Researcher: The target is a DUF469 family protein from Gammaproteobacteria: MKILNTEQQAKPRTRRLRKKLRVGEFQELGFTISFRFDSLRHTLDQALDHWIEFVEFQGWGFGGGGGEDSDILSGYLVSFERGTLGEVDRERARQWLDNQPGFACIQCTELSDAWHGPWEE

The starting binder is a nanobody: EVQLLESGGGEVQPGGSLRLSCAASGFTFSDSDMSWYRQAPGKQREWVSTIDTDGSTNYAESVKGRFTISRDNAKNTLYLQMSSLRAEDTAVYYCAKVYPYRRSSPHFNFAYWGQGTLVTVKP

Here is the predicted structure of the unmutated complex.
Amino acid sequence: MKILNTEQQAKPRTRRLRKKLRVGEFQELGFTISFRFDSLRHTLDQALDHWIEFVEFQGWGFGGGGGEDSDILSGYLVSFERGTLGEVDRERARQWLDNQPGFACIQCTELSDAWHGPWEE
Amino acid sequence: EVQLLESGGGEVQPGGSLRLSCAASGFTFSDSDMSWYRQAPGKQREWVSTIDTDGSTNYAESVKGRFTISRDNAKNTLYLQMSSLRAEDTAVYYCAKVYPYRRSSPHFNFAYWGQGTLVTVKP
Repeated sequence: MKILNTEQQAKPRTRRLRKKLRVGEFQELGFTISFRFDSLRHTLDQALDHWIEFVEFQGWGFGGGGGEDSDILSGYLVSFERGTLGEVDRERARQWLDNQPGFACIQCTELSDAWHGPWEE
Repeated sequence: EVQLLESGGGEVQPGGSLRLSCAASGFTFSDSDMSWYRQAPGKQREWVSTIDTDGSTNYAESVKGRFTISRDNAKNTLYLQMSSLRAEDTAVYYCAKVYPYRRSSPHFNFAYWGQGTLVTVKP
């Protein structure tokens, strides 16, 4: 999908095109999250499996990764189906991480447009 | 549970044809843009083609004119018709639901990818 800047997103369009382009009432918001896992308690794959189980339960999708020798996972959360994440979802993710033994949230960014950005680096 | 199951791979001679299929379940297929990717041995995963929800298609320059992506929303199935196959088309082919975040990792993106199907074009 083509990335649209602010002016392009604001152009008048039919409902069908707004839905196709994920603009207007069809805008999808998401956020970046980073967290540490206890590598003595979990391998990378085990930490990822625990995290992805939670993510899928919420109906979210997660795209991101970690380094081979890193105990940090970072990525972008978005609604898996059509829909948008909000501030409640940011707090839910942070709380889940802080309540899981061997996990600690590092960063949870502000909401951003999942399709068009800009994205925090 | 989200599942993407690729099939139709195999061995072919140069210039041959194959049709790949991807059975999708666990999400609303008709509301999803869908893609094919491929990964040759020792190389990074490469985008091949995308079809959006209204049937619009786009292709990597290396396959344009030889590959055709299509979808059947009634069967929750994605297809890739490959023709005029070349040795450089040898790869594992993956079906994927399009995910808006563009960075990917081998560890994370498998939740939205199938297991892949191997296409081998003989020398």

What does the site look like?

Modeller: The target offers a basic patch around Lys20 and Arg22, glycine-rich strand surface beside Tyr76 and Val78, and loops bearing Phe80 and Trp115. The binder's CDR1 and CDR2 aspartates face the basic patch, while CDR3 covers the strands. Numbering is sequential along each chain, with no antibody scheme. All structures and binding effects here are computed, and none has been tested experimentally.

Researcher: Does D54G+S56N+S105R gain or lose affinity compared with the start?

Modeller: It is predicted to lose affinity. Binder Asp54 originally forms a salt bridge with target Lys20, Ser56 hydrogen-bonds to that lysine, and Ser105 has no stable partner. The variant cannot be placed reliably, but removing a negative charge beside lysine is a plausible cost.

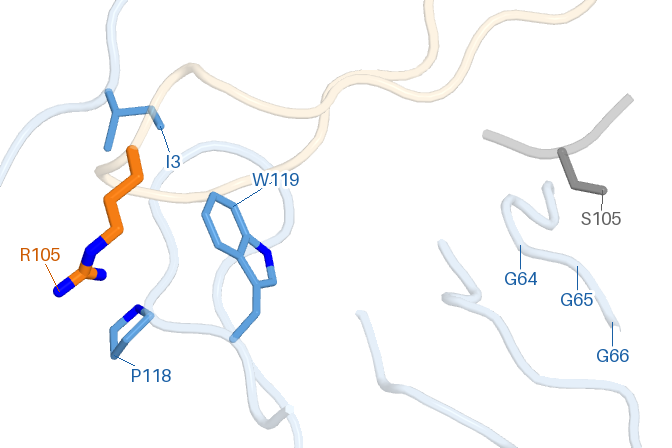
S105R overlaid on the earlier pose, with the old side chain gray, the new one orange, and target residues including Gly64 and Trp119 blue. Each close-up shows one of several predicted models, with close polar atoms joined by dashes; the text follows the consensus of the predictions, so the two can differ.

Researcher: How would you characterise V98W+Y99L+A111R?

Modeller: Unfavourable: predicted binding suffers. In the start, binder Val98 rests against target Trp115, and binder Tyr99 against target Gly61 and Val78. Tryptophan may crowd this region, leucine removes a ring, and arginine adds charge where Ala111 makes no lasting contact. No dependable structure separates these possibilities.

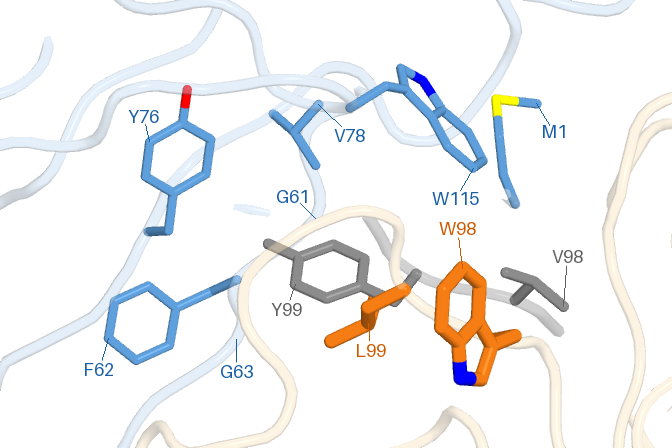
Y99L and V98W with target Gly61, Val78 and Trp115.

Researcher: Can D54L+Y101T+S105D be regarded as beneficial?

Modeller: No, it is predicted to be detrimental. Leucine cannot keep the salt bridge to target Lys20, and threonine lacks the ring that binder Tyr101 lays against target Tyr76. Either could matter, as could the new charge at 105, but the binding geometry is uncertain.

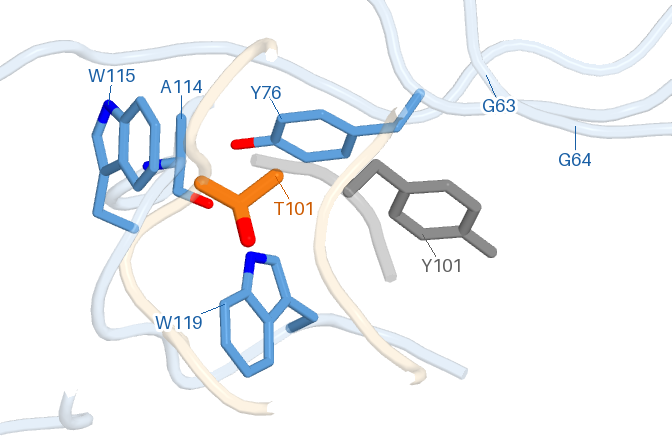
Y101T overlaid on the earlier pose near target Tyr76, Ala114 and Trp119.

Researcher: Does T28N+Y99F+S105G bind more tightly or more loosely?

Modeller: More tightly in the prediction, so it becomes the best design so far. Binder Asn28 keeps the backbone hydrogen bond to target Glu81 but loses threonine's additional bond. Binder Phe99 stays on target Val78 and trades Gly61 for Phe80, which may suit a ring without a hydroxyl. Gly105, like serine, has no stable partner, and binder Arg102 loses its bond to target Met1. With hydrogen bonds lost, the contacts do not fully explain the gain.

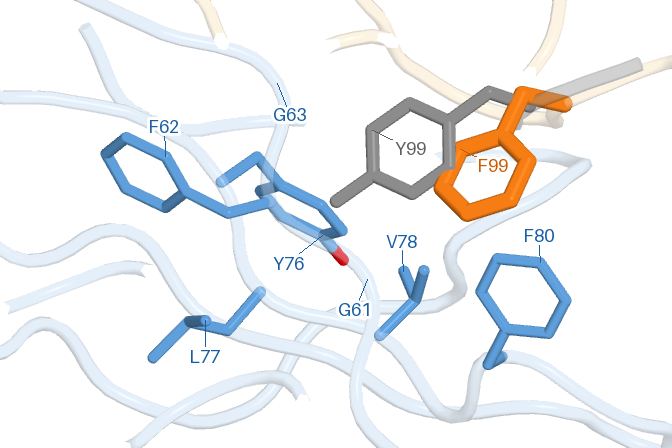
Y99F with target Gly61, Val78 and Phe80.

Researcher: Building on that design, does D33T+F99Y+N109W gain or lose affinity?

Modeller: It loses predicted affinity. Binder Thr33 gives up the salt bridge to target Arg22, while binder Tyr99 adds contact with target Gly61. Binder Trp109 exchanges asparagine's contacts with target Ile52 and Glu56 for a backbone bond to Gly64. The binder shifts, gaining other hydrogen bonds but losing salt bridges to target Lys19 and Lys20, so weaker charge pairing may be responsible.

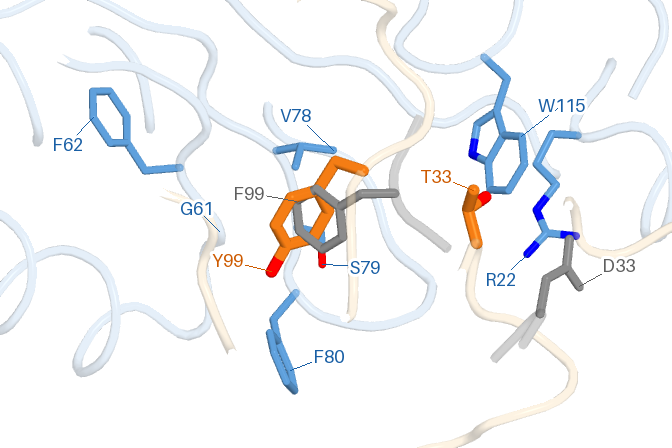
F99Y and D33T with target Arg22, Val78, Phe80 and Trp115.

Researcher: What is the effect of D52I+F108S+Y112F?

Modeller: Strongly unfavourable for modelled binding. The changes remove the binder's Asp52 charge beside target Lys20, its Phe108 ring over target Gly63 to Gly65, and the hydroxyl of its Tyr112, which contacts target Phe80. Glycines leave flat backbone exposed, which serine probably covers poorly. No reliable arrangement emerges to check this.

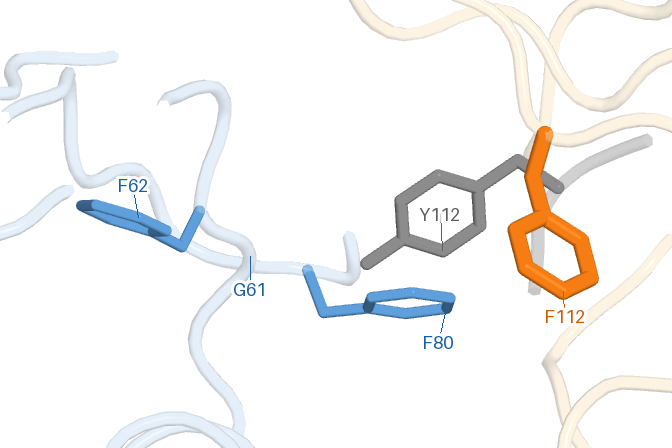
Y112F overlaid on the earlier pose near target Gly61, Phe62 and Phe80.

Researcher: Does N28T+F99Y+N109W help engage the target?

Modeller: No, it is expected to hinder binding. Binder Thr28 regains its extra bond to target Glu81, but the binder shifts and its Tyr99 only grazes target Gly61 and Val78. Binder Trp109 reaches target Leu48 and Gly64 instead of Ile52 and Glu56. The new contacts apparently fail to repay those lost.

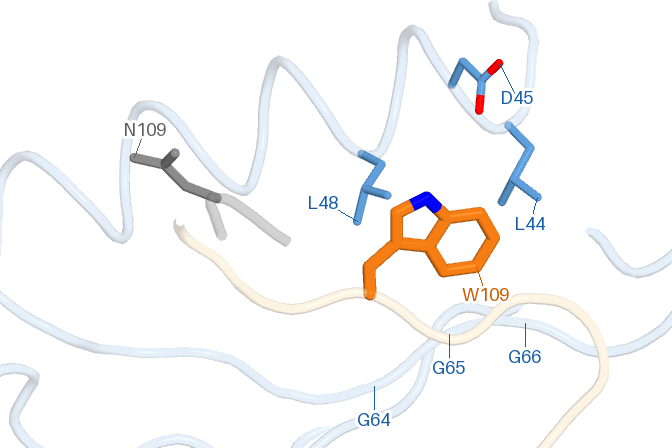
N109W near target Leu48 and Gly64, with the old binder overlaid on the new pose.

Researcher: Is binding tighter or looser with N28T+V98I+F99Y?

Modeller: Much looser, by prediction. The changes at 28 and 99 recur from the previous design, so suspicion falls on binder Ile98, whose extra carbon may not fit where valine meets target Trp115. That is an inference: position 109 also differs, and the complex is unresolved.

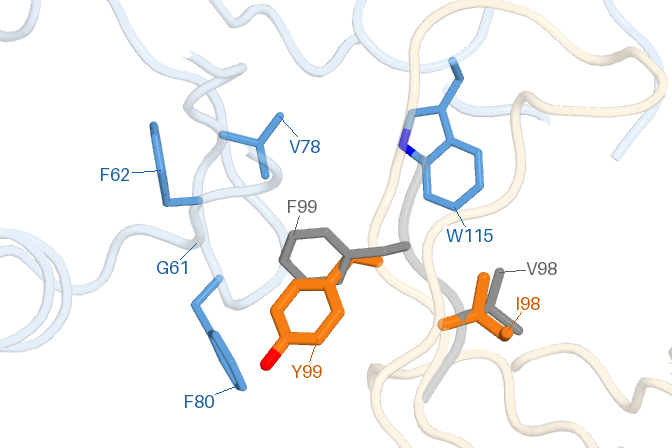
F99Y and V98I overlaid on the earlier pose near target Val78, Phe80 and Trp115.

Researcher: Does affinity rise or fall with F27N+Y101T+H107Y?

Modeller: Computed affinity falls sharply. In the best design so far, binder Phe27 lies against target Phe80, binder Tyr101 brushes target Gly63 and Trp119, and binder His107 contacts target Leu44 and hydrogen-bonds to Asp45. Asparagine would sacrifice aromatic packing, and tyrosine may not reproduce histidine's bond, though the variant's placement is unclear.

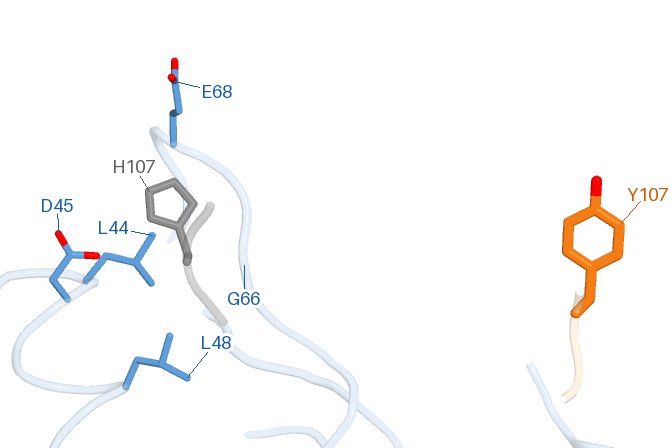
H107Y overlaid on the earlier pose near target Leu44 and Asp45.

Researcher: How does F27W+P100Y+F108S affect binding?

Modeller: Predicted binding suffers greatly. Binder Pro100 nestles among target Val78, Ala114 and Trp115, where tyrosine would add bulk and release a backbone constraint. Tryptophan might also crowd target Phe80, and serine again removes the ring covering the target's glycines. Without a trustworthy structure, the blame cannot be divided.

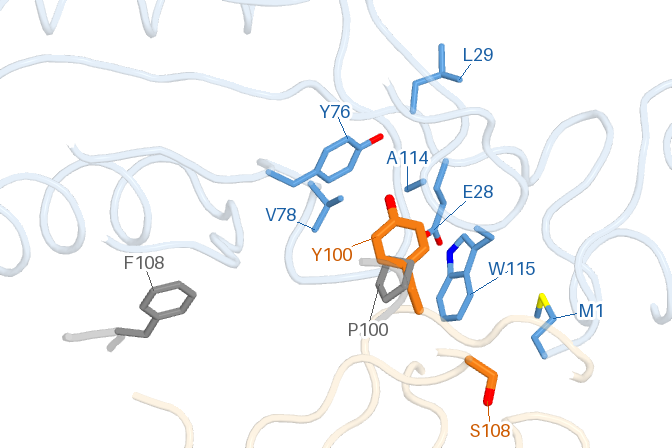
P100Y and F108S overlaid on the earlier pose, with target Val78, Ala114 and Trp115.

Researcher: Is D31Q+K97Q+Y101V beneficial?

Modeller: No, it is predicted to be highly detrimental. Binder Asp31 pairs with target Lys19 and contacts Arg82, while binder Lys97 lies against target Phe80 and bonds to its backbone. Glutamine neutralises both binder positions, and valine removes the lightly engaged Tyr101 ring. Lost polar anchoring is plausible, although no convincing complex emerges.

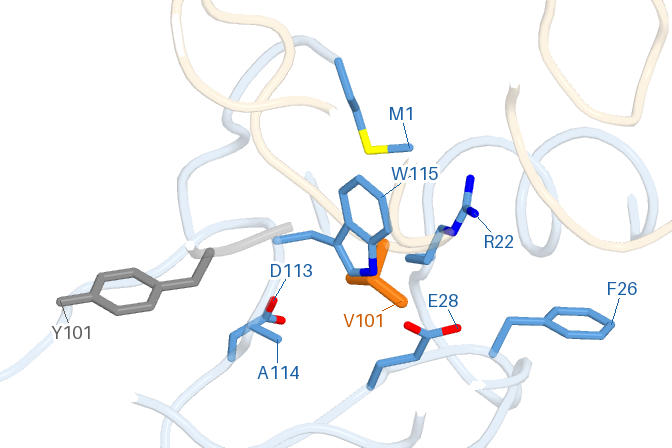
Y101V overlaid on the earlier pose, with target Met1, Ala114 and Trp115.

Researcher: Does D33V+F99Y+N109W hold the target more tightly or more loosely?

Modeller: Far more loosely in the model, with no settled orientation. Valine cannot form binder Asp33's salt bridge to target Arg22, and tryptophan replaces the asparagine bonded to target Glu56. This design differs from D33T+F99Y+N109W only at 33, suggesting that a nonpolar residue suits that basic neighbourhood even less than threonine.

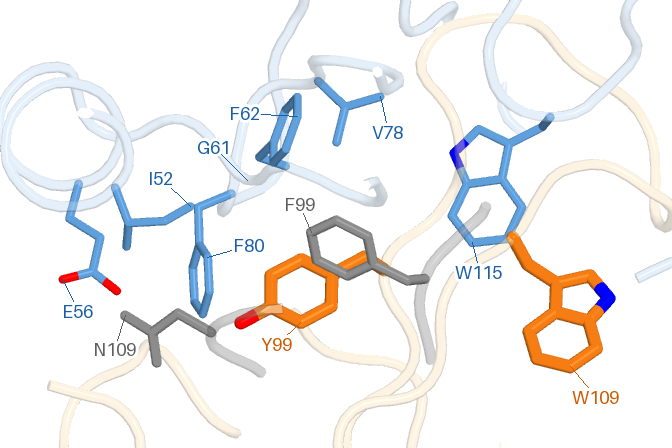
F99Y and N109W overlaid on the earlier pose near target Ile52, Glu56 and Val78.

Researcher: Does D31K+D54I+R103K gain or lose affinity?

Modeller: It is expected to lose a great deal. Binder Lys31 puts a positive charge where aspartate pairs with target Lys19, and binder Ile54 cannot bridge target Arg16 and Lys20. R103K keeps its charge at a lightly contacting position. Poor charge matching seems the likeliest cause, though the geometry is undetermined.

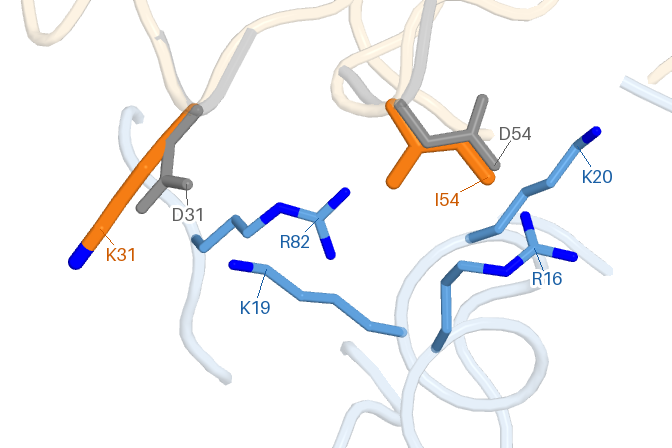
D31K and D54I overlaid on the earlier pose near target Arg16, Lys19 and Lys20.

Researcher: How would you characterise D52G+F99L+Y101H?

Modeller: Very unfavourable for predicted binding. Glycine deletes a salt bridge to target Lys20, leucine replaces the ring against target Val78 and Phe80, and histidine shrinks the ring near target Trp119. Both charge pairing and packing may suffer, but the variant cannot be positioned with confidence.

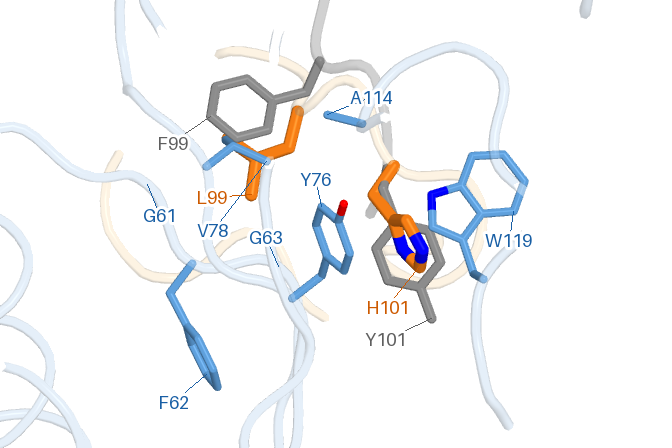
Y101H and F99L with target Tyr76, Val78 and Trp119.

Researcher: Can S56E+F99Y+G105R be regarded as beneficial?

Modeller: Yes, the predicted benefit is large, making this the best design so far. Binder Glu56 turns serine's hydrogen bond with target Lys20 into a salt bridge. The binder shifts, and its Tyr99 lies against target Phe62, Gly63 and Val78, hydrogen-bonding to the backbones of Gly63 and Tyr76. Binder Tyr101 gains a backbone bond to target Ala114, and binder Arg102 engages target Met1 and Ile3. Arg105 has no stable partner. Tyr99 also appears in losing designs, so its value probably depends on context, and no single change can take the credit.

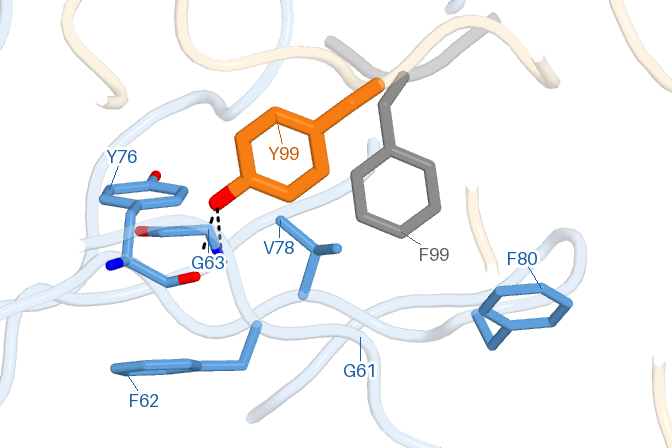
F99Y with target Phe62, Gly63, Tyr76 and Val78.

Researcher: Against that design, does Y101K+R105A+F108L bind more tightly or more loosely?

Modeller: Much more loosely, as modelled. Binder Lys101 still contacts target Tyr76 and Trp119 but loses the backbone bond to Ala114. Binder Leu108 only brushes target Gly63, giving up phenylalanine's packing and backbone bond at Gly64. Binder Ala105 gains contact with target Gly63, while binder Arg102 releases target Met1 and Ile3. The rings may help hold CDR3 where its backbone can pair with the target.

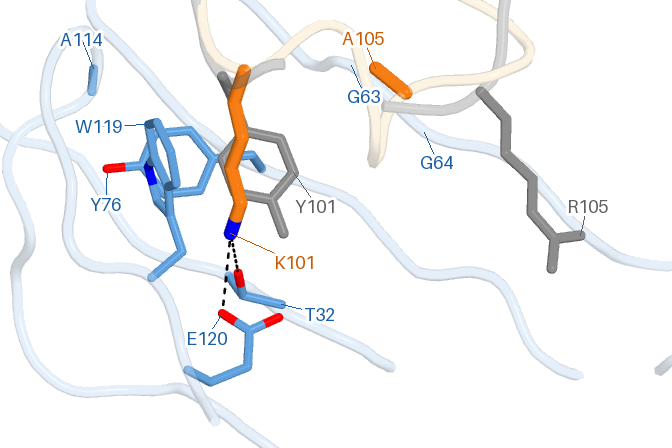
Y101K and R105A with target Gly63, Tyr76, Ala114 and Trp119.

Researcher: Does F108W+N109Q+Y112P gain or lose affinity?

Modeller: Predicted affinity drops steeply. Binder Trp108 contacts target Phe62 instead of bonding to Gly64, and binder Gln109 remains marginal. Binder Pro112 loses tyrosine's packing against target Gly61 and Phe80. The binder's Lys97 and Tyr99 also lose contacts, suggesting that proline's constraint or tryptophan's bulk disturbs the wider loop.

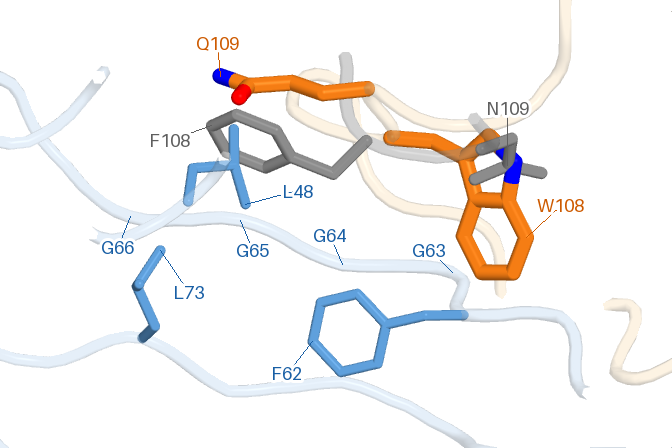
F108W and N109Q with target Phe62, Gly63 and Gly64.

Researcher: Which design is best overall?

Modeller: The one produced by S56E+F99Y+G105R. It differs from the start by T28N+S56E+S105R and is predicted to bind far better: EVQLLESGGGEVQPGGSLRLSCAASGFNFSDSDMSWYRQAPGKQREWVSTIDTDGETNYAESVKGRFTISRDNAKNTLYLQMSSLRAEDTAVYYCAKVYPYRRSRPHFNFAYWGQGTLVTVKP

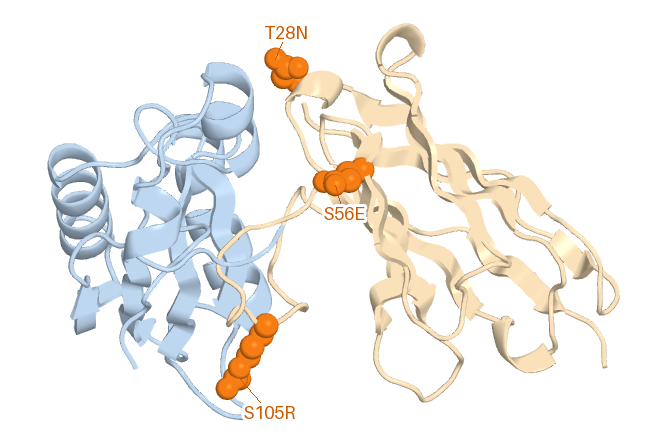
The whole complex, with the target pale blue, the binder pale orange, and the T28N+S56E+S105R side chains as orange spheres.

Researcher: What does this target want from a binder?

Modeller: The predictions favour acidic side chains at binder positions 31, 33, 52, 54 and 56, facing target Arg16, Lys19, Lys20 and Arg22. Around target Phe80, they favour binder Phe27, Lys97 and Tyr112. In CDR3, compact Val98 and Pro100 fit against target Trp115, while aromatic binder residues at 99, 101 and 108 cover the strands and nearby loop, ideally with hydrogen bonds to the target backbone. Position 99 can take phenylalanine or tyrosine, depending on context.

Designs that neutralise or reverse the acidic charges, enlarge 98 or 100, remove those rings, or put tryptophan at 108 or 109 are all predicted to bind worse. Because the changes come in groups, each preference remains an inference.